Designing a minibinder against a bAvd-like domain-containing protein

The target is a bAvd-like domain-containing protein from Hyphomicrobiales, or possibly one domain of it.

Target sequence: MTRDEFVNPQDLAIVEKFEKAVAYLYPIFQRCPRSHSVLRDRLIGLLFDQVGFLYQAAKSKQASKLYAADANLATLRFWLRFASSPDLKFLSHHQHKVALRHIAEAGSMLGQWIKSAKGNGRSGS

Starting binder sequence: SDEEDLSPEEIEILRAIVRYIEHQMGVDLSPRQQRALLRFMARQGDAIYNMTNDEIYARWRRSQ

Predicted complex (target, then binder):
């Protein structure tokens, strides 16, 4: 049933895409003002956890891991909106837009992955 | 128009958001619908970046 324990090419594509998001966002998060260190650490944690959830989904082949990856991505999007608010300006407006592109690209790919997993994993047997 | 004021980069960001909305809402939009949603988001200006996918989709549906 789960004999293929290695990732398929689509799984690698999403990880590769999200590596670009990490490369873009990590330096930005590291430069945040000390007064916002709690938010910075939370954002970095969510960013790193996203990579972990994607790998867990690929290696486990479990739909629940895909849903966890999707939920973590939504949480990251929420805190990015908070961090970019006019009162905080932890991210510039431009940085926030680019971050949302990365999030939306990953979210779209996760959606396709979830649809594929449902189609394969839910036969009438 | 509002769409013509956007850079190519901003347009690509909106295109990515359209695809993410399709996933989050569980819908398969036609290419024409995808463009209509993109144009709707462009008309909302920067406010769109502070909305959830649910809110963007709901507002677009009301505007149809």
């Amino acid at each position: 049933m789960t004999r293929d324990e290695f990732v398929n090419p689509q799984d690698l594509a999403i990880v590769e895409k999200f590596e670009k998001a990490v490369a873009y966002l990590y330096p930005i998060f590291q430069r945040c003002p000390r007064s916002h260190s709690v938010l910075r650490d939370r954002l970095i944690g969510l960013l790193f956890d996203q990579v972990g959830f994607l790998y867990q989904a690929a290696k486990s082949k479990q739909a629940s891991k895909l849903y966890a990856a999707d939920a973590n991505l939504a949480t990251l999007r929420f805190w990015l909106r908070f961090a970019s608010s006019p009162d905080l300006k932890f991210l510039s407006h431009h940085q926030h837009k680019v971050a949302l592109r990365h999030i939306a690209e990953a979210g779209s790919m996760l959606g396709q992955w979830i649809k594929s997993a449902k189609g394969n994993g839910r036969s009438g047997s | 128009s509002d769409e013509e004021d956007l850079s190519p980069e901003e347009i690509e960001i909106l295109r990515a958001i359209v695809r993410y909305i399709e996933h989050q809402m569980g819908v398969d939009l036609s290419p024409r619908q995808q463009r209509a949603l993109l144009r709707f988001m462009a008309r909302q200006g920067d406010a769109i970046y502070n909305m959830t996918n649910d809110e963007i989709y709901a507002r677009w549906r009301r505007s149809q």

All structures and binding outcomes here are computer predictions, not measurements.

What happens to binding if the starting binder receives R19G? R19, in its first helix, only grazes target S108.

Prediction: Binding increases. G19 also just brushes target S108, but contacts appear elsewhere: binder A16 with target E105, binder Y20 with target L73, and binder Y49 with target H93. Removing the long side chain may let the helix settle closer. This mutant becomes the parent sequence, the design on which new edits are made and judged.

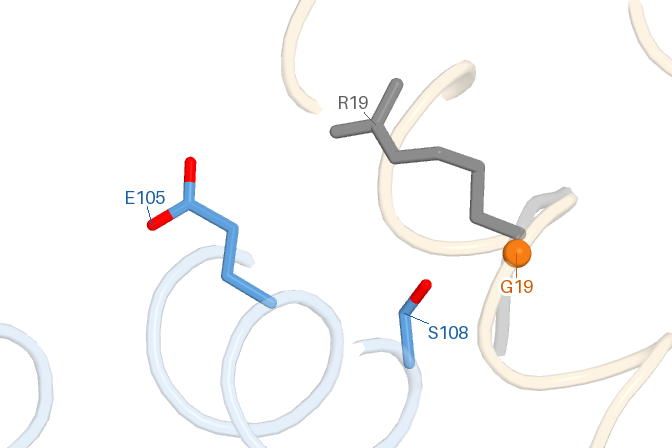
R19G near target E105 and S108, with the old side chain gray, the new one orange and target residues blue. These views use one predicted model apiece and draw its polar contacts as dashes; the description keeps to bonds found in a majority of the models.

Do E10Q and Y49H give stronger predicted binding than the parent sequence? E10, in the first helix, forms a salt bridge with target K97, while Y49, in the third, rests against target H93, K97 and L100.

Prediction: No, modelled binding weakens greatly. The binder cannot be placed reliably, so its new contacts are unknown. Losing both a charge and a large ring around target K97 could be responsible, though the effects cannot be separated.

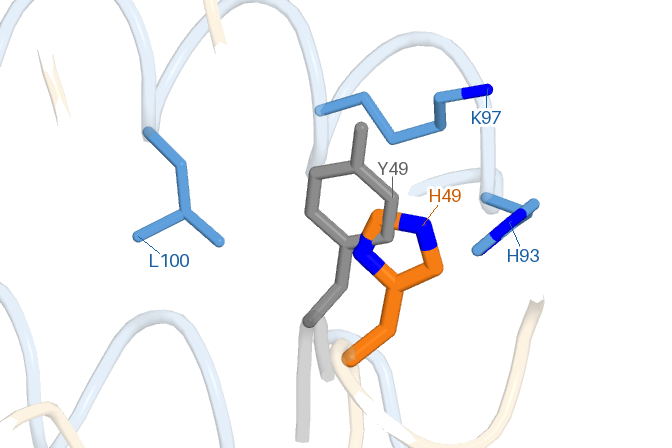
Y49H overlaid on the earlier pose, with target H93, K97 and L100.

How would you sum up the effect of A16P with N53L? A16, in the first helix, lies against target A104 and E105; N53, in the fourth, has no lasting contact in the parent sequence.

Prediction: Greatly reduced binding. No dependable bound arrangement emerges. Proline lacks the backbone hydrogen that a helix needs and may distort this one, although N53L could contribute.

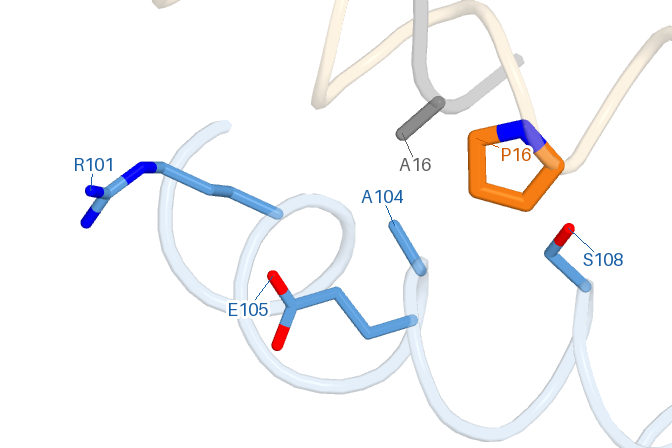
A16P with target R101, A104, E105 and S108.

Does Y49W make the complex less stable? The tyrosine touches target H93, K97 and L100.

Prediction: No, stability is about the same. Tryptophan covers the same residues, while binder D46 loses its packing against target H93 and its salt bridge to target K97. The site seems to accept a larger ring without net benefit, and the edit is not kept.

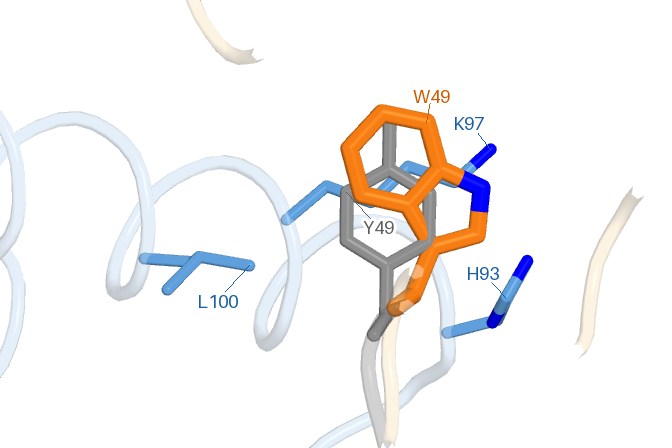
Y49W with target H93, K97 and L100.

If H23L is introduced, what happens to binding? H23, in the first helix, hydrogen-bonds to target D70 and sits against both that residue and target G111.

Prediction: Binding decreases sharply. Leucine touches the same residues but cannot make the hydrogen bond, and binder Y49 loses contact with target H93. A greasy side chain probably shields the aspartate from water while offering it no polar partner.

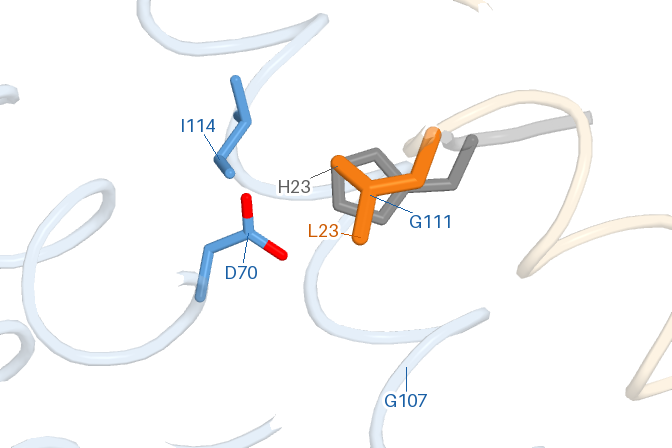
H23L with target D70, G107, G111 and I114.

Does combining E10D and Y49F strengthen predicted binding? E10 pairs with target K97, and Y49 leans on target H93, K97 and L100.

Prediction: Yes, computed binding is stronger. The shorter D10 keeps the salt bridge. F49 leaves target H93, stays against target K97 and L100, and gains a backbone hydrogen bond with target R77. Trimming both side chains while preserving their character may allow a closer fit, but neither edit can be credited alone. Both join R19G in the parent sequence.

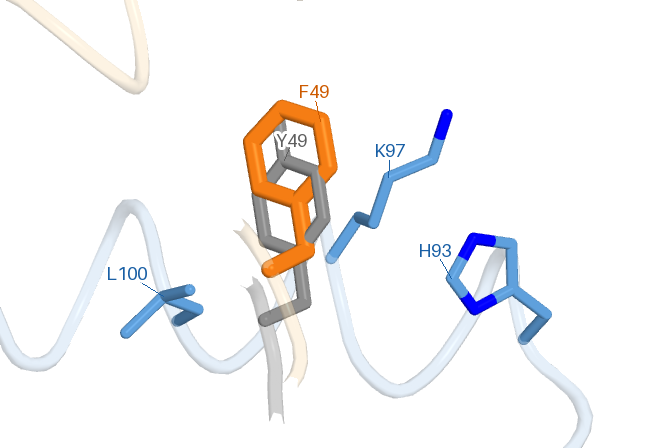
Y49F with target H93, K97 and L100.

What is the overall consequence of Q24R with N53P? Q24, in the first helix, skims target A74, and N53 has no consistent partner.

Prediction: Much reduced binding. The mutant has no reliable placement. Arginine might crowd the interface, or proline might disturb the fourth helix; the sparse original contacts do not settle the cause.

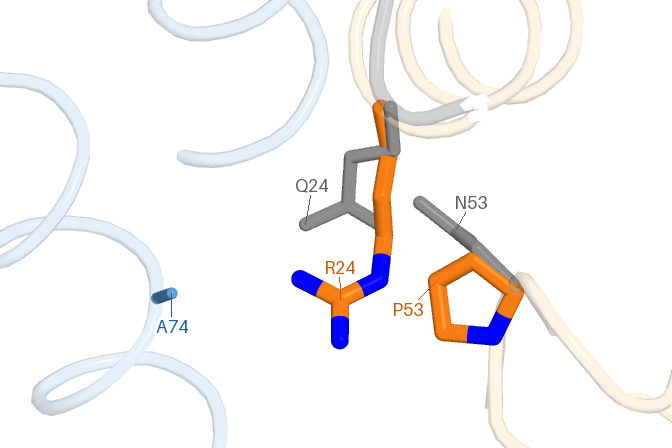
Q24R and N53P overlaid on the earlier pose, with target A74.

Does I17Q destabilise the association? I17, in the first helix, nestles against target L100.

Prediction: Yes, association becomes less stable. Glutamine touches target A104 instead. The likely cost is the loss of a hydrophobic pairing between isoleucine and leucine, for which a polar amide is a poor substitute.

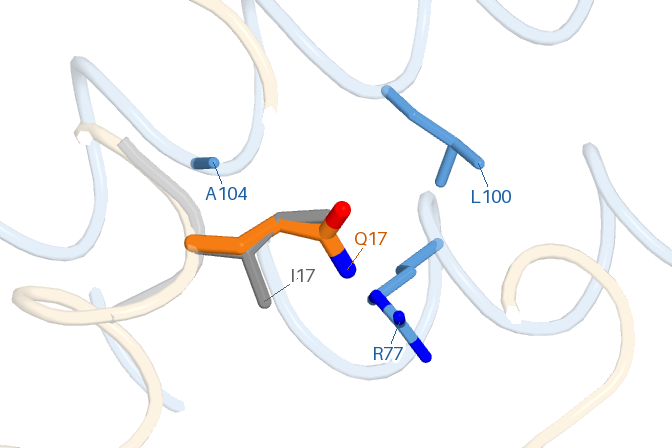
I17Q with target R77, L100 and A104.

Suppose the edit is Y20K: what happens to binding? Y20 reaches from the first helix across target L73, I103, A104 and G107.

Prediction: Binding decreases greatly. No trustworthy bound structure is found. This nonpolar patch probably suits a broad ring, whereas lysine is narrow and brings a charge that is costly to bury.

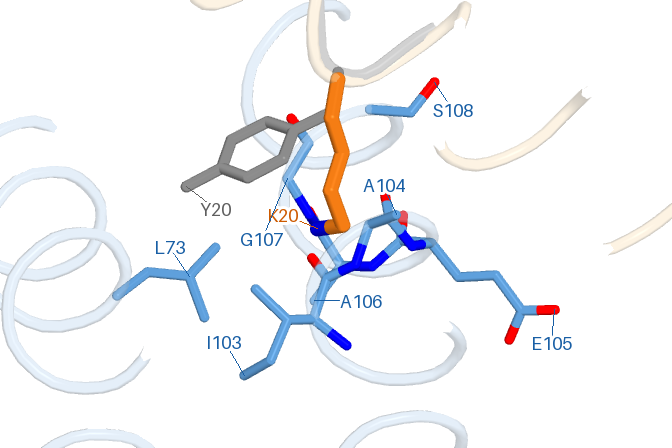
Y20K overlaid on the earlier pose, with target L73 and I103 through S108.

Does I17Q together with D54E improve on the parent sequence? I17 contacts target L100, while D54, in the fourth helix, makes no persistent contact.

Prediction: No, binding is expected to weaken greatly. Q17 only grazes target R77 and A104, and E54 finds no steady partner. A new hydrogen bond from binder Q24 to target D70 apparently cannot offset the lost hydrophobic contact. The contacts do not explain why this pair fares worse than I17Q alone.

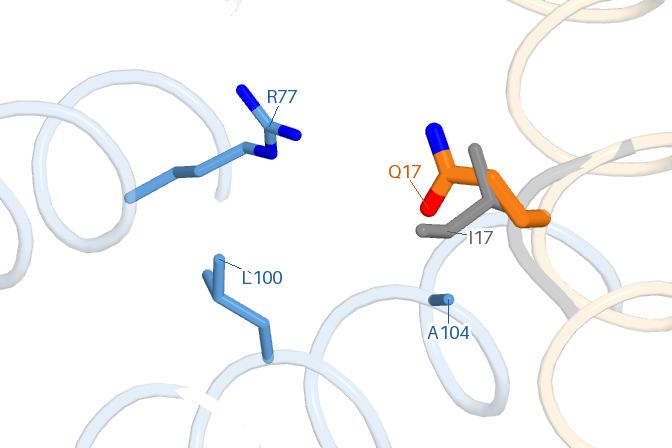
I17Q in the double mutant, with target R77, L100 and A104.

In brief, what do E12H and F49T do to binding? E12, in the first helix, just reaches target R101. F49 lies on target K97 and L100 and has a backbone hydrogen bond with target R77.

Prediction: Reduced binding. Yet H12 touches target R101 and E105, hydrogen-bonding to the latter. T49 touches target H93, K97 and L100, with backbone hydrogen bonds to target R77 and H96. Extra polar contacts may fail to repay the loss of an aromatic surface, though removing the acid at position 12 could also matter.

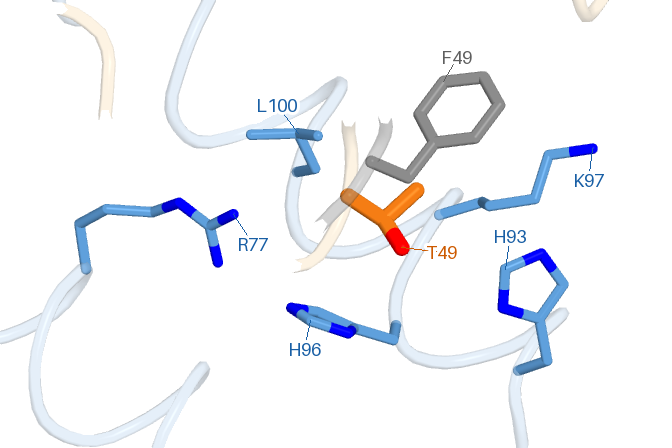
F49T with target R77, H93, H96, K97 and L100.

Is the complex less stable with A16K and F49Y? A16 sits against target A104 and E105; F49 covers target K97 and L100 and has its backbone bond with target R77.

Prediction: Yes, it becomes less stable. K16 keeps alanine's contacts and adds a salt bridge to target E105, while Y49 keeps the ring contacts but lacks the backbone bond. Binder I17 loses target L100, and binder Y20 loses target I103. Lysine may nudge the first helix outward, but the return to tyrosine could also account for the decline.

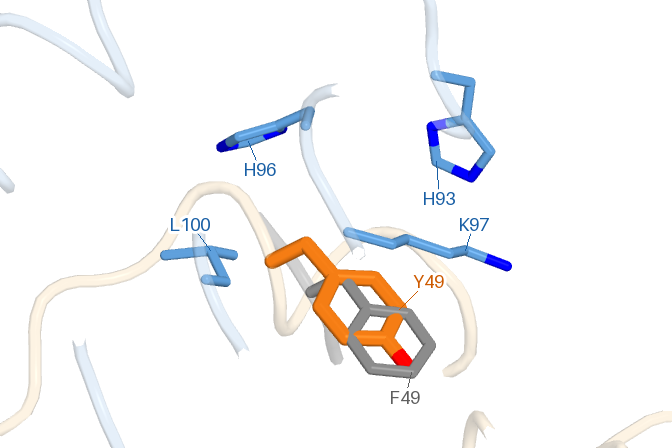
F49Y with target H93, H96, K97 and L100.

What happens to binding on introducing D5N? D5 lies in a loop near the binder's amino terminus and has no regular target contact.

Prediction: Binding stays put. N5 finds no partner either, suggesting that this charge matters little to the interface. The parent sequence retains D5.

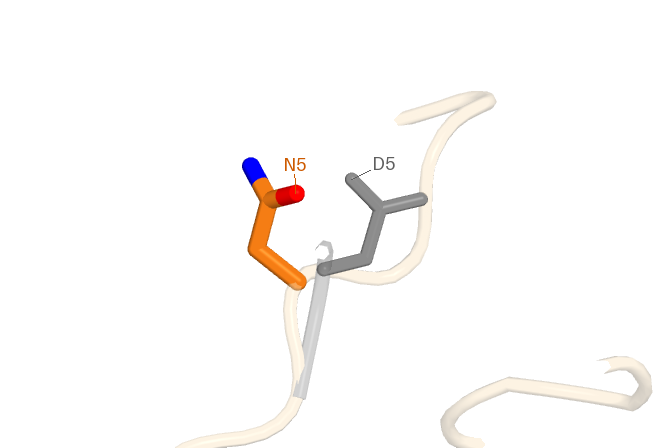
D5N, with no target residue near enough to draw.

Does E12R bring stronger predicted binding than the parent sequence? E12 makes only glancing contact with target R101.

Prediction: No, modelled binding weakens. R12 puts a positive charge beside target R101, and repulsion is a likely cost. Binder E9 now touches that target arginine and forms a salt bridge with it, but binder D46 loses its bridge to target K97.

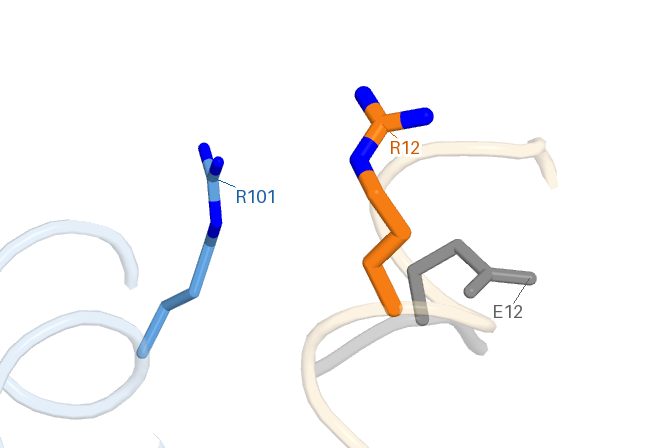
E12R with target R101.

How would you describe the effect of H23S? The histidine touches target D70 and G111 and hydrogen-bonds to the aspartate.

Prediction: Reduced binding. Serine retains only the contact with target G111, although binder N53 gains a hydrogen bond to target R77. Serine seems too short to reach target D70. It may cost less than leucine did because it presses no nonpolar bulk against that charge.

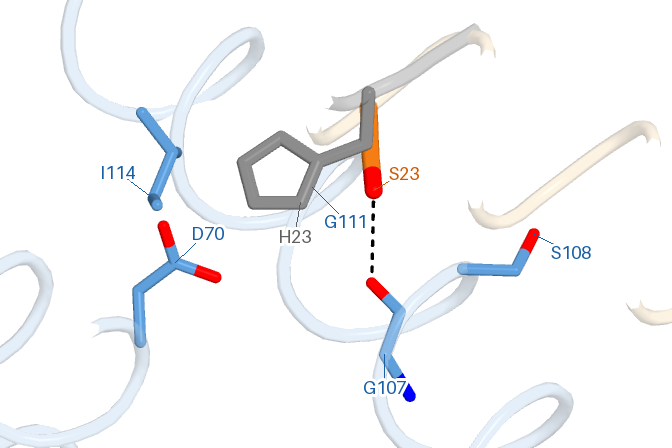
H23S with target D70, G107, S108, G111 and I114.

Does Y20Q loosen the association? The tyrosine spans target L73, I103, A104 and G107.

Prediction: Yes, association becomes far less stable. Glutamine keeps only target G107, and binder I17 loses target L100, though binder H23 picks up target I114. Together with Y20K, this suggests that a flexible polar side chain, charged or neutral, cannot replace the ring.

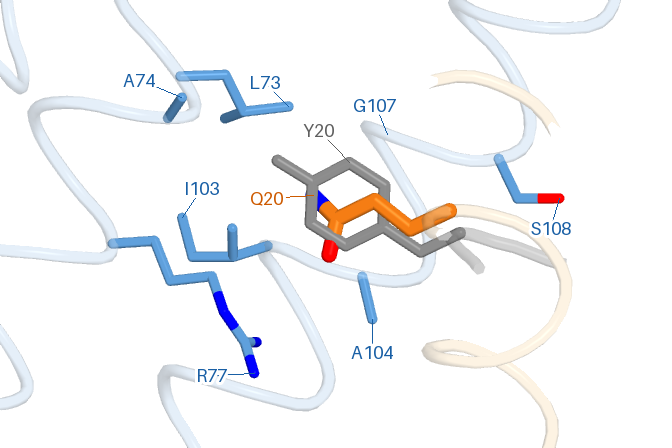
Y20Q with target residues including L73, I103, A104 and G107.

If A16L and F49Y are made together, what happens to binding? A16 meets target A104 and E105; F49 meets target K97 and L100, alongside its backbone bond with target R77.

Prediction: Binding decreases. Both new side chains keep the same packing partners, but the backbone bond disappears, as does the salt bridge from binder D46 to target K97. The earlier mutant containing F49Y also loses that backbone bond, so tyrosine may contribute, and leucine's bulk cannot be singled out.

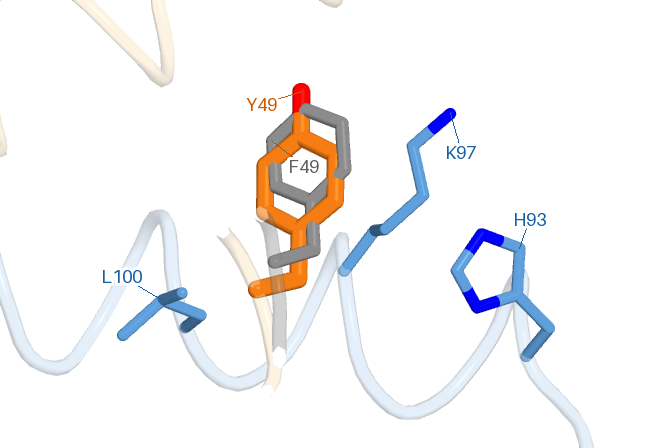
F49Y with target H93, K97 and L100.

Do D10H and E12Q produce stronger predicted binding? D10 forms a salt bridge with target K97, and E12 brushes target R101.

Prediction: No, computed binding weakens greatly. The binder's position on the target becomes uncertain. Both edits remove negative charge facing a basic stretch of the target, which plausibly reduces attraction, but their separate shares are unknown.

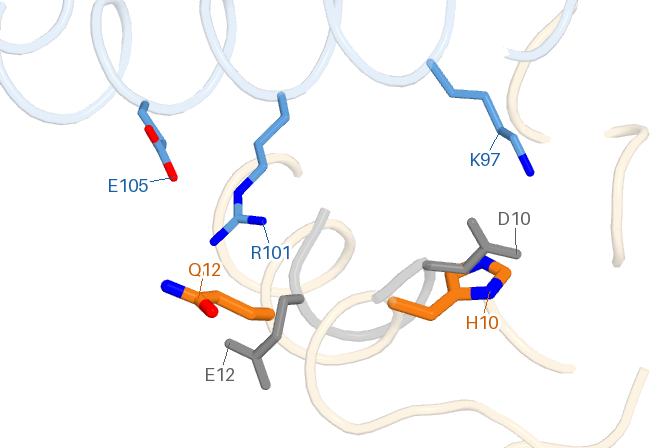
D10H and E12Q overlaid on the earlier pose, with target K97, R101 and E105.

What is the net effect of D46E with F49A? D46, in the third helix, touches and hydrogen-bonds to target H93 and forms a salt bridge with target K97. F49 rests on target K97 and L100 and has the backbone bond with target R77.

Prediction: Greatly reduced binding. E46 keeps its contacts with target H93 and adds a backbone hydrogen bond there, but loses the salt bridge. A49 loses the bond with target R77 and merely skims target R81, H93, H96, K97 and L100. Giving up both the ring and the charge pair probably loosens the third helix's hold.

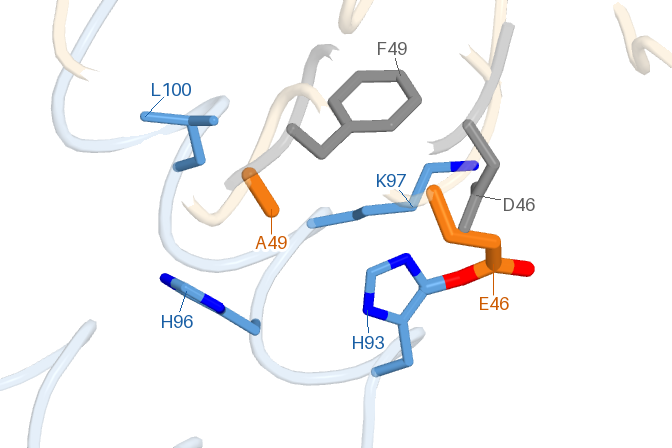
F49A and D46E with target H93, H96, K97 and L100.

The best design overall carries R19G, E10D and Y49F. It is predicted to bind far better than the starting binder, with a confidently modelled interface.

Final binder sequence: SDEEDLSPEDIEILRAIVGYIEHQMGVDLSPRQQRALLRFMARQGDAIFNMTNDEIYARWRRSQ

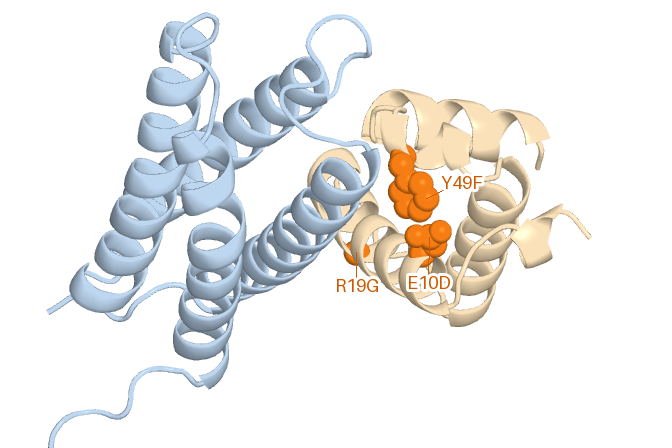
The whole final complex, with the target pale blue, the binder pale orange and side chains that differ from the start as orange spheres.

For this target, the predictions favor a nonpolar face on the binder's first helix. Y20 spreads its ring over target L73, I103, A104 and G107, while I17 meets target L100. I13, never varied, lies against target K97, L100 and R101. Glycine is preferred to arginine at binder position 19, and alanine is the safest choice at 16, although its replacements all came with other edits. On the third helix, position 49 appears to need an aromatic ring over target K97 and L100, with phenylalanine, introduced alongside D10, faring best.

Around that core, the predictions favor matched polar partners: binder H23 hydrogen-bonding to target D70, and aspartates at binder positions 10 and 46 pairing with target K97. Binder D28 also pairs with target K115, though its importance is untested. The predictions argue against flexible polar replacements at 17 and 20, side chains at 23 that give up the hydrogen bond, and a positive charge at 12 beside target R101. Less certainly, they disfavor proline in the helices, a small residue at 49 and loss of the acid at 10. In these models, new hydrogen bonds or salt bridges elsewhere do not rescue a mutant that gives up the central contacts.